# Recognition of ribosomal protein uS10 by a nanobody

A methionine projects from a helix of the small ribosomal subunit protein uS10 of *Coprothermobacter proteolyticus*, offering a flexible, nonpolar side chain for a partner to enclose. This helix, the following loop and a neighbouring strand formed the site for a 121-residue nanobody. All structures and binding outcomes here were computed, and none was measured in an experiment.

Target sequence: MSAQRIRIKLRSYDHRLLDQSAKRIVEVAKRTGAKVAGPIPLPTDRRVYCVTRSPHIDKDSREHFEIKMHKRLIDIIDPTQETVSNLMSLELPAGVDIHLKL

Starting nanobody: EVQLVESGGRLVRTGGSLRLSCAASGRDLGDYATGWFRQAPGKEREVVAAIIEIFGVTWHADFVKGRFTISRDNAKNTVYLQMNSLKPEDTAVYYCAAGQNILIRREYDYWGQGTQVTVSS

Predicted starting complex, target first:
């Protein structure tokens, strides 16, 4: 009784897969009678990598690669057992990571 | 970090029963999806059952429905798989796994090393 919500954190390197997955989660929750808050974007994690393409070490020719991890937060309020069961069976793209937070 | 240790796998006869245990250390599994997976030689790993205790939700694959039951003892931080009416096709290495990804069709974050279950004719 004390926790009548599911807090879901989604992460993906591909923001399109992330938003598609968020929509599917929202649809499941609404279809099963739960209420939804979000999806709320969370701060994007950035990592920058620096590589040298030349066999001659030339720091001025370095290339920078940026990798972004996009995140979304969804709260599902008053989930039913049907809500949770449908979420467990949900198929999401392999590039989307999902975590349950209480 | 979560560490998972399975136990209870052994040789049993067709129709027999067996209970597998998965002891967790490092963190409480209450906030995790926890499940049992199995892999027979030459076959792909398949999900057998999963539990999200805080919502009272369990899931069982159709091929074990009515025969296997997943449960959790929160005080011991341990997940069980009760296996009844065992068949030779249940022969496999059984793995316990846990993760904050609640999807049964996903690789969970933490895995045990497995326990062998062999069902003889």
């Amino acid at each position: 009784m004390s926790a009548q919500r599911i807090r879901i954190k989604l992460r993906s390197y591909d923001h399109r897969l992330l938003d598609q997955s968020a929509k599917r989660i929202v649809e499941v929750a609404k279809r099963t009678g739960a209420k939804v808050a979000g999806p709320i974007p969370l701060p994007t994690d950035r990592r920058v990598y620096c590589v040298t393409r030349s066999p001659h070490i030339d720091k001025d020719s370095r290339e920078h690669f940026e990798i972004k991890m996009h995140k979304r937060l969804i709260d599902i309020i008053d989930p039913t057992q049907e809500t949770v069961s449908n979420l467990m069976s949900l198929e999401l793209p392999a590039g989307v990571d999902i975590h349950l937070k209480l | 970090e979560v560490q998972l240790v399975e136990s209870g796998g052994r040789l049993v006869r067709t129709g027999g029963s067996l209970r597998l245990s998965c002891a967790a250390s490092g963190r409480d599994l209450g906030d995790y999806a926890t499940g049992w997976f199995r892999q027979a030689p030459g076959k792909e790993r398949e999900v057998v059952a999963a539990i999200i205790e805080i919502f009272g939700v369990t899931w069982h694959a159709d091929f074990v429905k009515g025969r296997f039951t997943i449960s959790r003892d929160n005080a011991k931080n341990t997940v069980y798989l009760q296996m009844n009416s065992l068949k030779p096709e249940d022969t496999a290495v059984y793995y316990c796994a846990a993760g904050q990804n609640i999807l049964i069709r996903r690789e969970y974050d933490y895995w045990g090393q497995g326990t062998q279950v062999t069902v003889s004719s």

Residues are numbered sequentially along each chain, without an antibody scheme. Initially, the binder's I52, W59 and I104 surrounded that methionine, target M88. In the binder's CDR2 loop, F55 and V57 shared target V84, while CDR3 extended from target L100 on the strand to target E91 in the loop. Each variant was made from, and compared with, the best design up to that point, the current lead.

## CDR3 between helix and strand

For N101L, the predicted change in binding was essentially none. The asparagine had grazed target I98 and the leucine only grazed target L100, so the added hydrocarbon apparently found little to bury. The mutation was not kept.

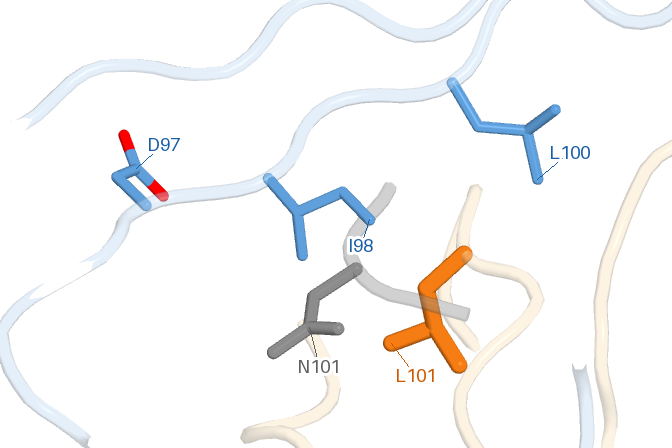
N101L near target D97, I98 and L100, with the old side chain gray, the new one orange and target residues blue. Here and below, any dashes link polar atoms that lie close in one sampled model; the description keeps to bonds found in a majority of the models.

I52L/F55R/I102F/R106K was predicted to be a worse binder and was dropped. The original residues had covered nonpolar target side chains or, for R106, hydrogen-bonded to the target backbone. The variant could not be placed reliably. A charge at position 55 was a plausible cause, though no mutation was isolated.

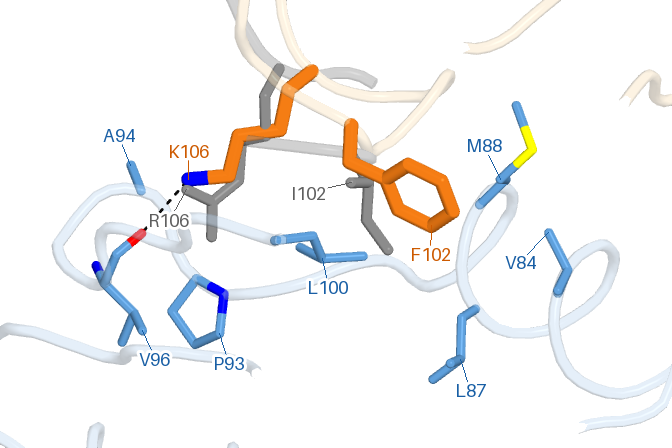
I102F and R106K with target V84, L87, M88, P93, A94, V96 and L100.

Against the target, I104P made for an about equal binder in the prediction and was set aside. Proline, which has no amide hydrogen, gave up the backbone hydrogen bond to target M88. It also lost target S89 but still rested on the methionine, which may have been enough.

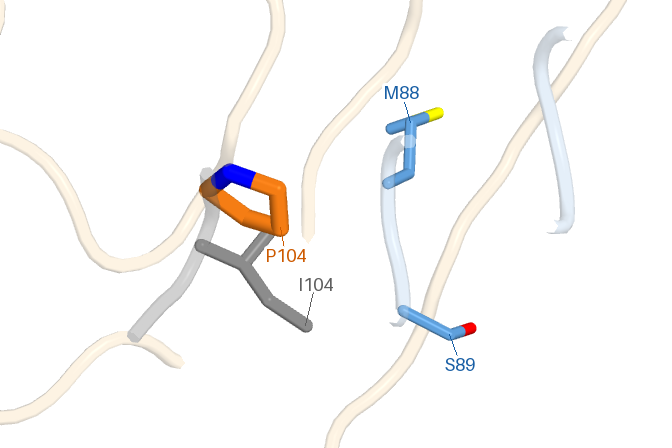
I104P beside target M88 and S89.

Against the current lead, L103F won on predicted affinity and was adopted. Leucine had reached target L92 and I98, whereas phenylalanine also met target L87, L90 and L100, probably filling the hydrophobic groove between helix and strand more completely. R106 gained contact with target I98, although R105 lost its salt bridge to target E91.

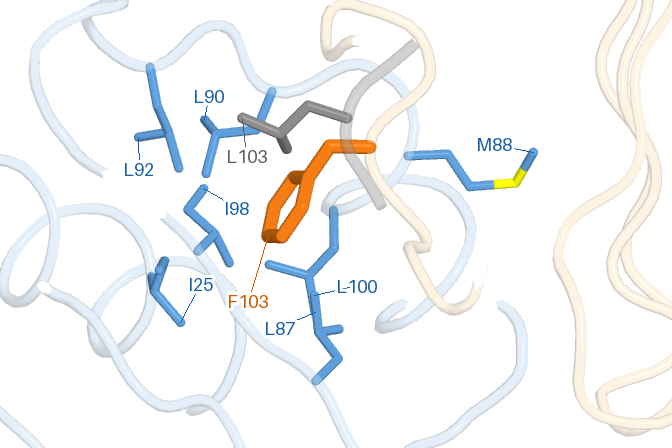
L103F among target I25, L87, M88, L90, L92, I98 and L100.

The binder was next changed by Q100H, and predicted binding improved, so the histidine stayed. In this comparison both side chains merely brushed target L100. The salt bridge from R105 to target E91 returned, but the local contacts did not explain the gain.

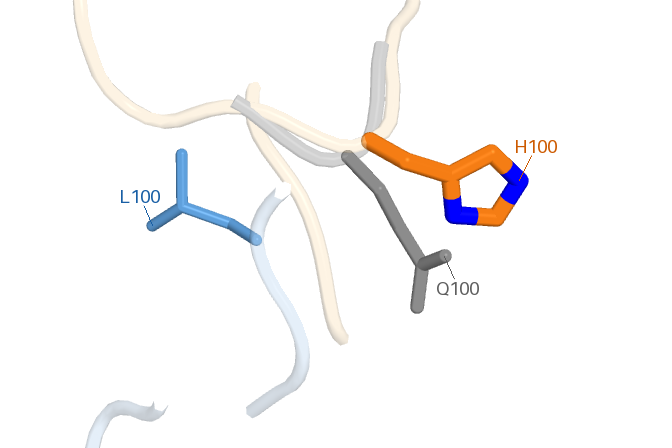
Q100H beside target L100.

For Y32V/I102L/F103R/R106G, the predicted change in binding was a large decrease, and the set was discarded. No dependable complex emerged. Y32 had touched target L102, I102 and F103 had lined the groove, and R106 had held the target loop. Burying a charge and removing the arginine's hydrogen-bond donors could both have been costly.

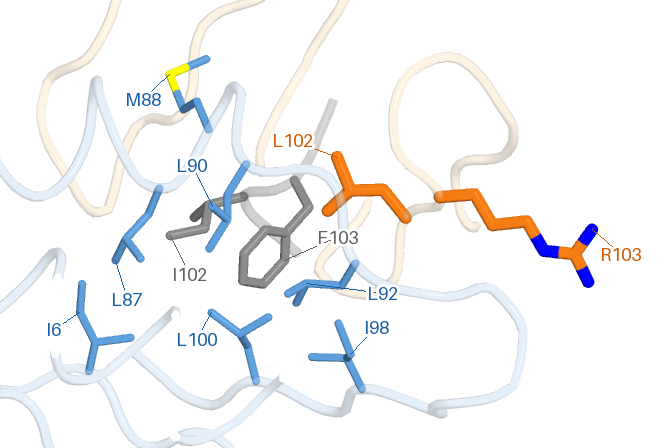
F103R and I102L laid onto the earlier design's pose, near target L87, L90, L92, I98 and L100.

## The rim of the interface

G30N was probably a worse binder, according to the prediction, and glycine was retained. Neither residue at this CDR1 position touched the target consistently, so contacts offered no explanation. The loop may have needed glycine's backbone freedom.

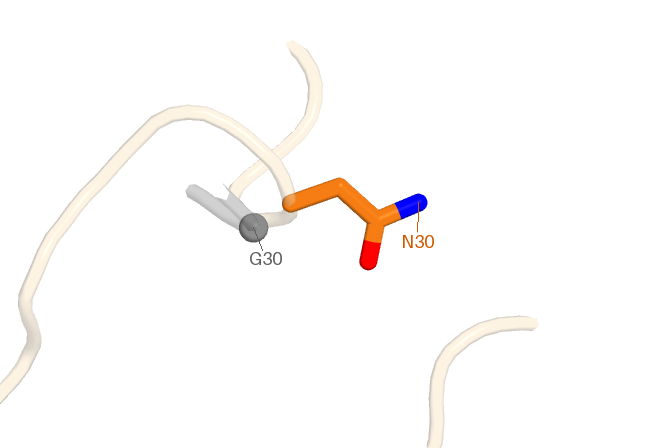
G30N, with no target residue near enough to be drawn.

A33L/E53V/I104P/E107P made for a better predicted binder and became the current lead. L33 now skimmed target M88, P104 kept only its packing against that residue, and positions 53 and 107 still made no stable contact. F55, F103 and R105 lost packing against target L102, L100 and E91, respectively. Since I104P alone had been neutral in an earlier background, the combination may have helped by shaping the loops, but the contacts left the cause open.

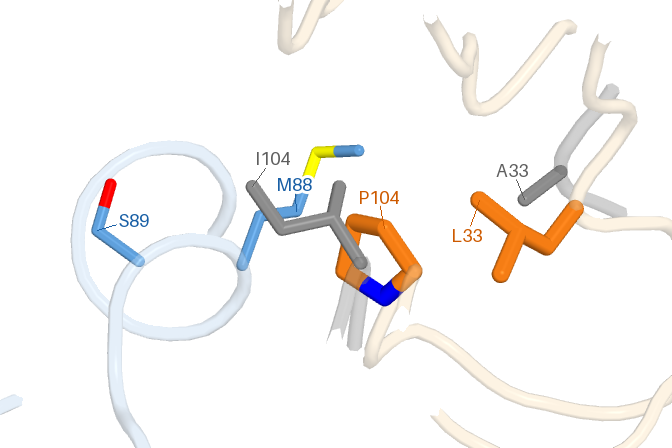
I104P and A33L with target M88 and S89.

Against the current lead, T58P/G99S lost on predicted affinity and was not kept. Position 58 stayed at the fringe of target M88, and position 99 had no lasting contact. R106 lost target I98, while other CDR3 contacts were gained, including a backbone hydrogen bond from H100 to target L100. These shifts did not account for the decline; proline may have strained the CDR2 backbone.

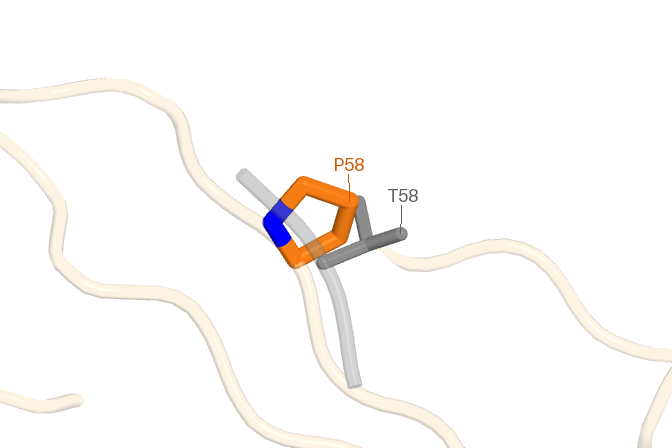
T58P, shown without target residues because none lay close enough.

## CDR2 against the helix

The binder was changed by I52M/T58V. Stronger predicted binding followed, and both mutations were carried forward. Isoleucine had touched only target M88, whereas the longer methionine also reached target V84 and L100. V58 remained peripheral. H100 engaged target H99 and the backbone of target L100, and I102 added target V84. The contacts pointed to M52, although a contribution from V58 could not be excluded.

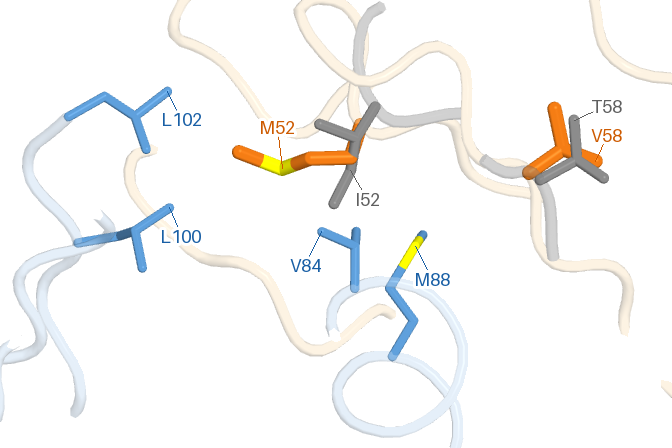
I52M and T58V with target V84, M88, L100 and L102.

For M52L, the computed change in binding was a steep decrease, so methionine remained. Leucine made only glancing contact with target V84 and L102, and the contacts just gained by H100 and I102 disappeared. Hydrophobicity alone seemed insufficient: the unbranched methionine probably fitted where a branched chain could not.

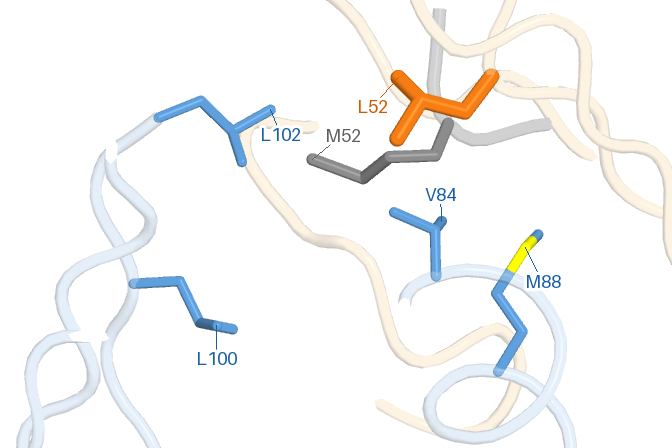
M52L with target V84, M88, L100 and L102.

## The hydrophobic face and the adjoining loop

F55W/V57Y/F103H/R106P was predicted to be a far worse binder, had no trustworthy bound arrangement, and was rejected. It enlarged two residues that had fitted against target V84, made the ring in the groove more polar, and removed the arginine that bonded to the backbone of target P93, A94 and V96. Any of these could have contributed.

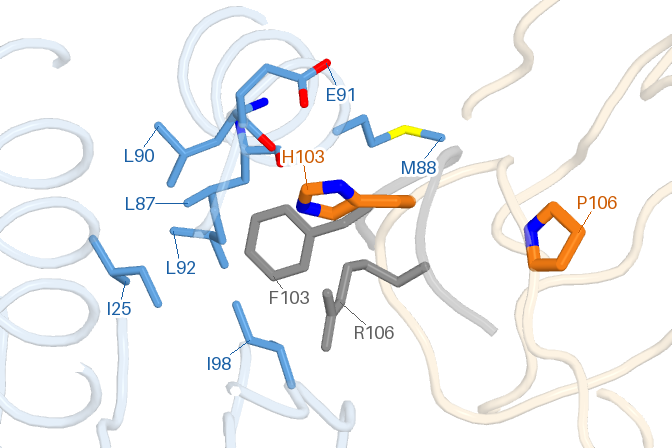
F103H and R106P with target I25, L87, L90, E91, L92 and I98.

V57T/R106W made for a weaker binder in the model and was dropped. Threonine exchanged packing on target Q81 for a hydrogen bond and kept the other helix contacts. Tryptophan lay against target L92, P93 and I98, but of arginine's backbone partners it retained only target V96. R105 also lost packing against target E91. The new contacts perhaps failed to repay the lost hydrogen bonds, though the two mutations were not separated.

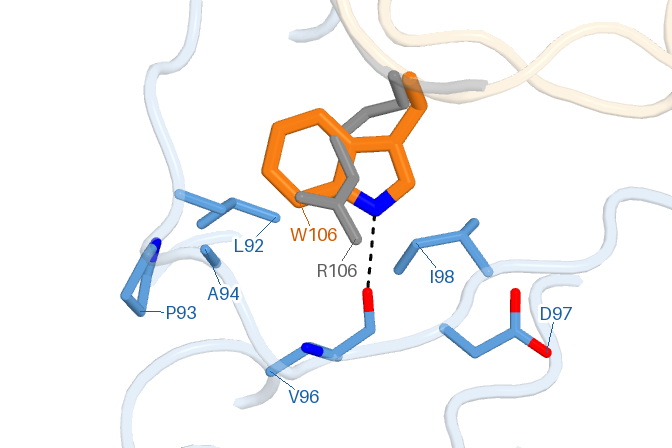
R106W beside target L92, P93, A94, V96, D97 and I98.

Against the current lead, I102E lost heavily on predicted affinity and was discarded. Isoleucine had nestled among target V84, L87 and L100, and with glutamate no binding mode could be assigned with confidence. A carboxylate there would presumably shed water without finding a compensating partner.

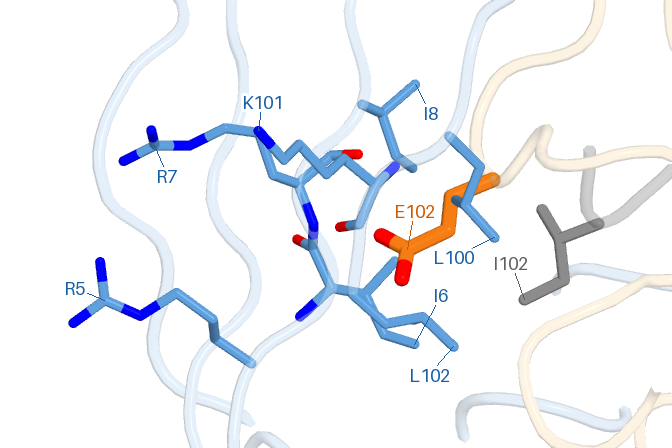
I102E laid onto the earlier design's pose, near target I6, R7, I8, L100 and L102.

The binder was changed by V57N/V58I. Predicted binding was severely impaired, the complex became uncertain, and the pair was abandoned. V57 had lain along target Q81, V84, S85 and M88, while V58 hardly reached the target. Polar asparagine was therefore the likelier cause, though an unproven one.

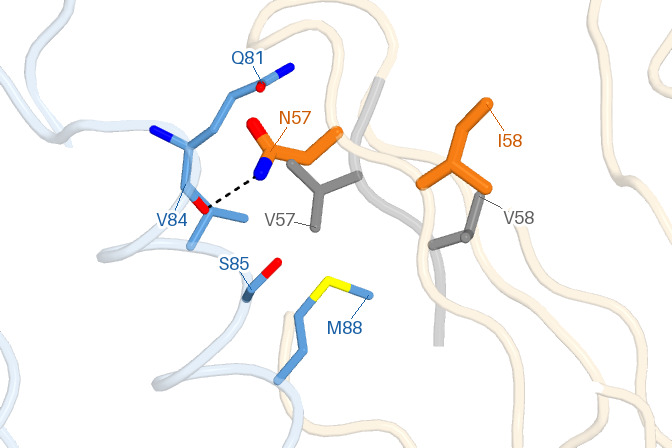
V57N and V58I with target Q81, V84, S85 and M88.

For F55S, the predicted change in binding was a large decrease, and phenylalanine stayed. F55 had covered target I6, P79 and V84 and made a backbone hydrogen bond to target Q81. Serine only brushed that glutamine, and H100 lost its hold on the target strand. The small hydroxyl side chain apparently left a nonpolar patch unfilled.

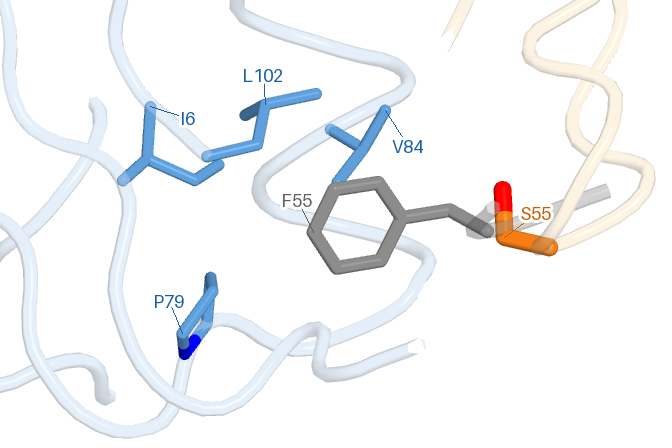
F55S with target I6, P79, V84 and L102.

A50L/F55H/I102N/R106I was expected to bind far more weakly and was not kept. No credible placement was found. A50 had scarcely touched target M88, but the other mutations made two hydrophobic contacts more polar and removed the side-chain donors facing the target loop. The result agreed with F55S and I102E without identifying a single cause.

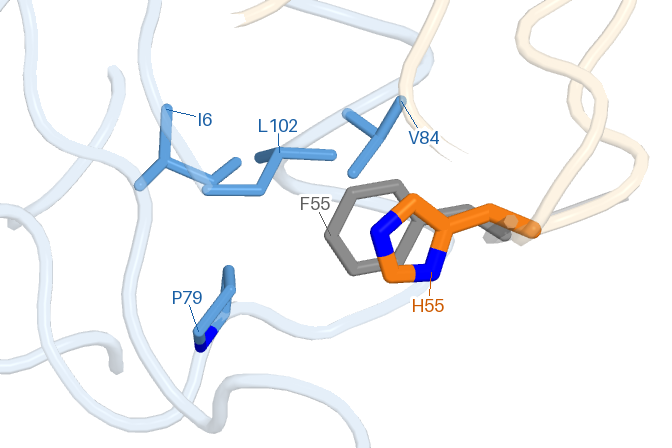
F55H laid onto the earlier design's pose, near target I6, P79, V84 and L102.

## From the target's chain ends to the groove

I54F made for a better predicted binder and became the current lead. Isoleucine had contacted only target L102, while the ring also reached target Q4, and N101 gained packing against target I98. The broader side chain probably helped by spanning the two ends of the target chain.

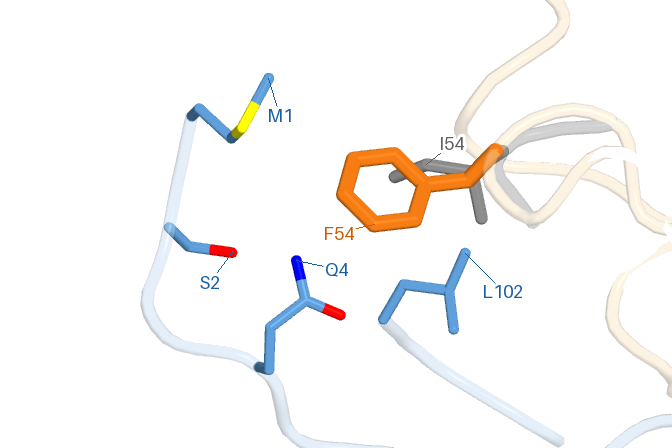
I54F with target M1, S2, Q4 and L102.

Against the current lead, G30P/F54L/F103N/P104I lost by a wide margin on predicted affinity, gave no reliable complex, and was rejected. G30 had been marginal to target L102, and P104 had rested on target M88. Losing the rings at the chain ends and in the groove was a plausible cause, but proline might also have distorted CDR1.

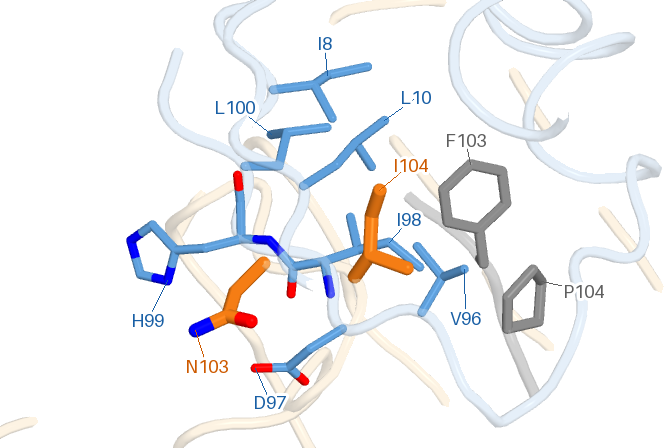
F103N and P104I laid onto the earlier design's pose, near target I8, L10, V96, I98 and L100.

## The interface as a whole

The best design was the lead established by I54F, with predicted binding far better than that of the starting nanobody. It carried A33L/I52M/E53V/I54F/T58V/Q100H/L103F/I104P/E107P, and its interface was modelled with confidence.

Final nanobody: EVQLVESGGRLVRTGGSLRLSCAASGRDLGDYLTGWFRQAPGKEREVVAAIMVFFGVVWHADFVKGRFTISRDNAKNTVYLQMNSLKPEDTAVYYCAAGHNIFPRRPYDYWGQGTQVTVSS

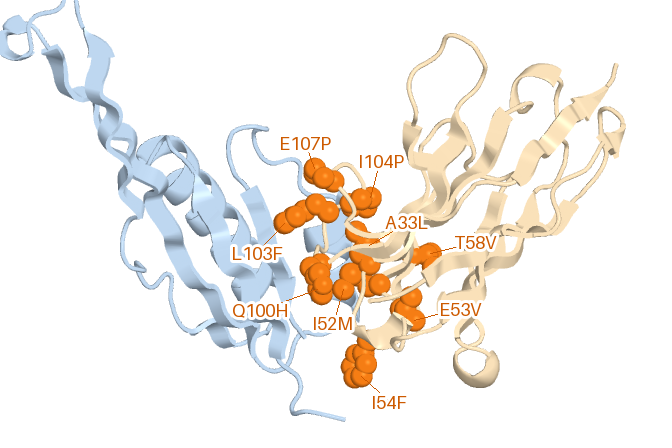
The final complex, with the target pale blue, the binder pale orange and side chains that differ from the start as orange spheres.

The predictions favored a closely fitted hydrophobic surface with polar contacts at its edges. The binder's M52, V57, W59 and P104 enclosed target M88, with flexible methionine clearly preferred to leucine at 52. Phenylalanine suited binder position 54 at the target's chain ends, 55 over target I6 and V84, and 103 in the groove, beside an aliphatic I102. At the edges, H100 paired with the backbone of the target strand, R105 formed a salt bridge to target E91, and R106 donated hydrogen bonds to the target loop.

The predictions disfavored a small polar residue at binder position 55 and a negative charge at 102. Every variant that replaced G30 or R106, or put a polar residue at 57 or 103, also fared worse, although only G30N among these was tested alone.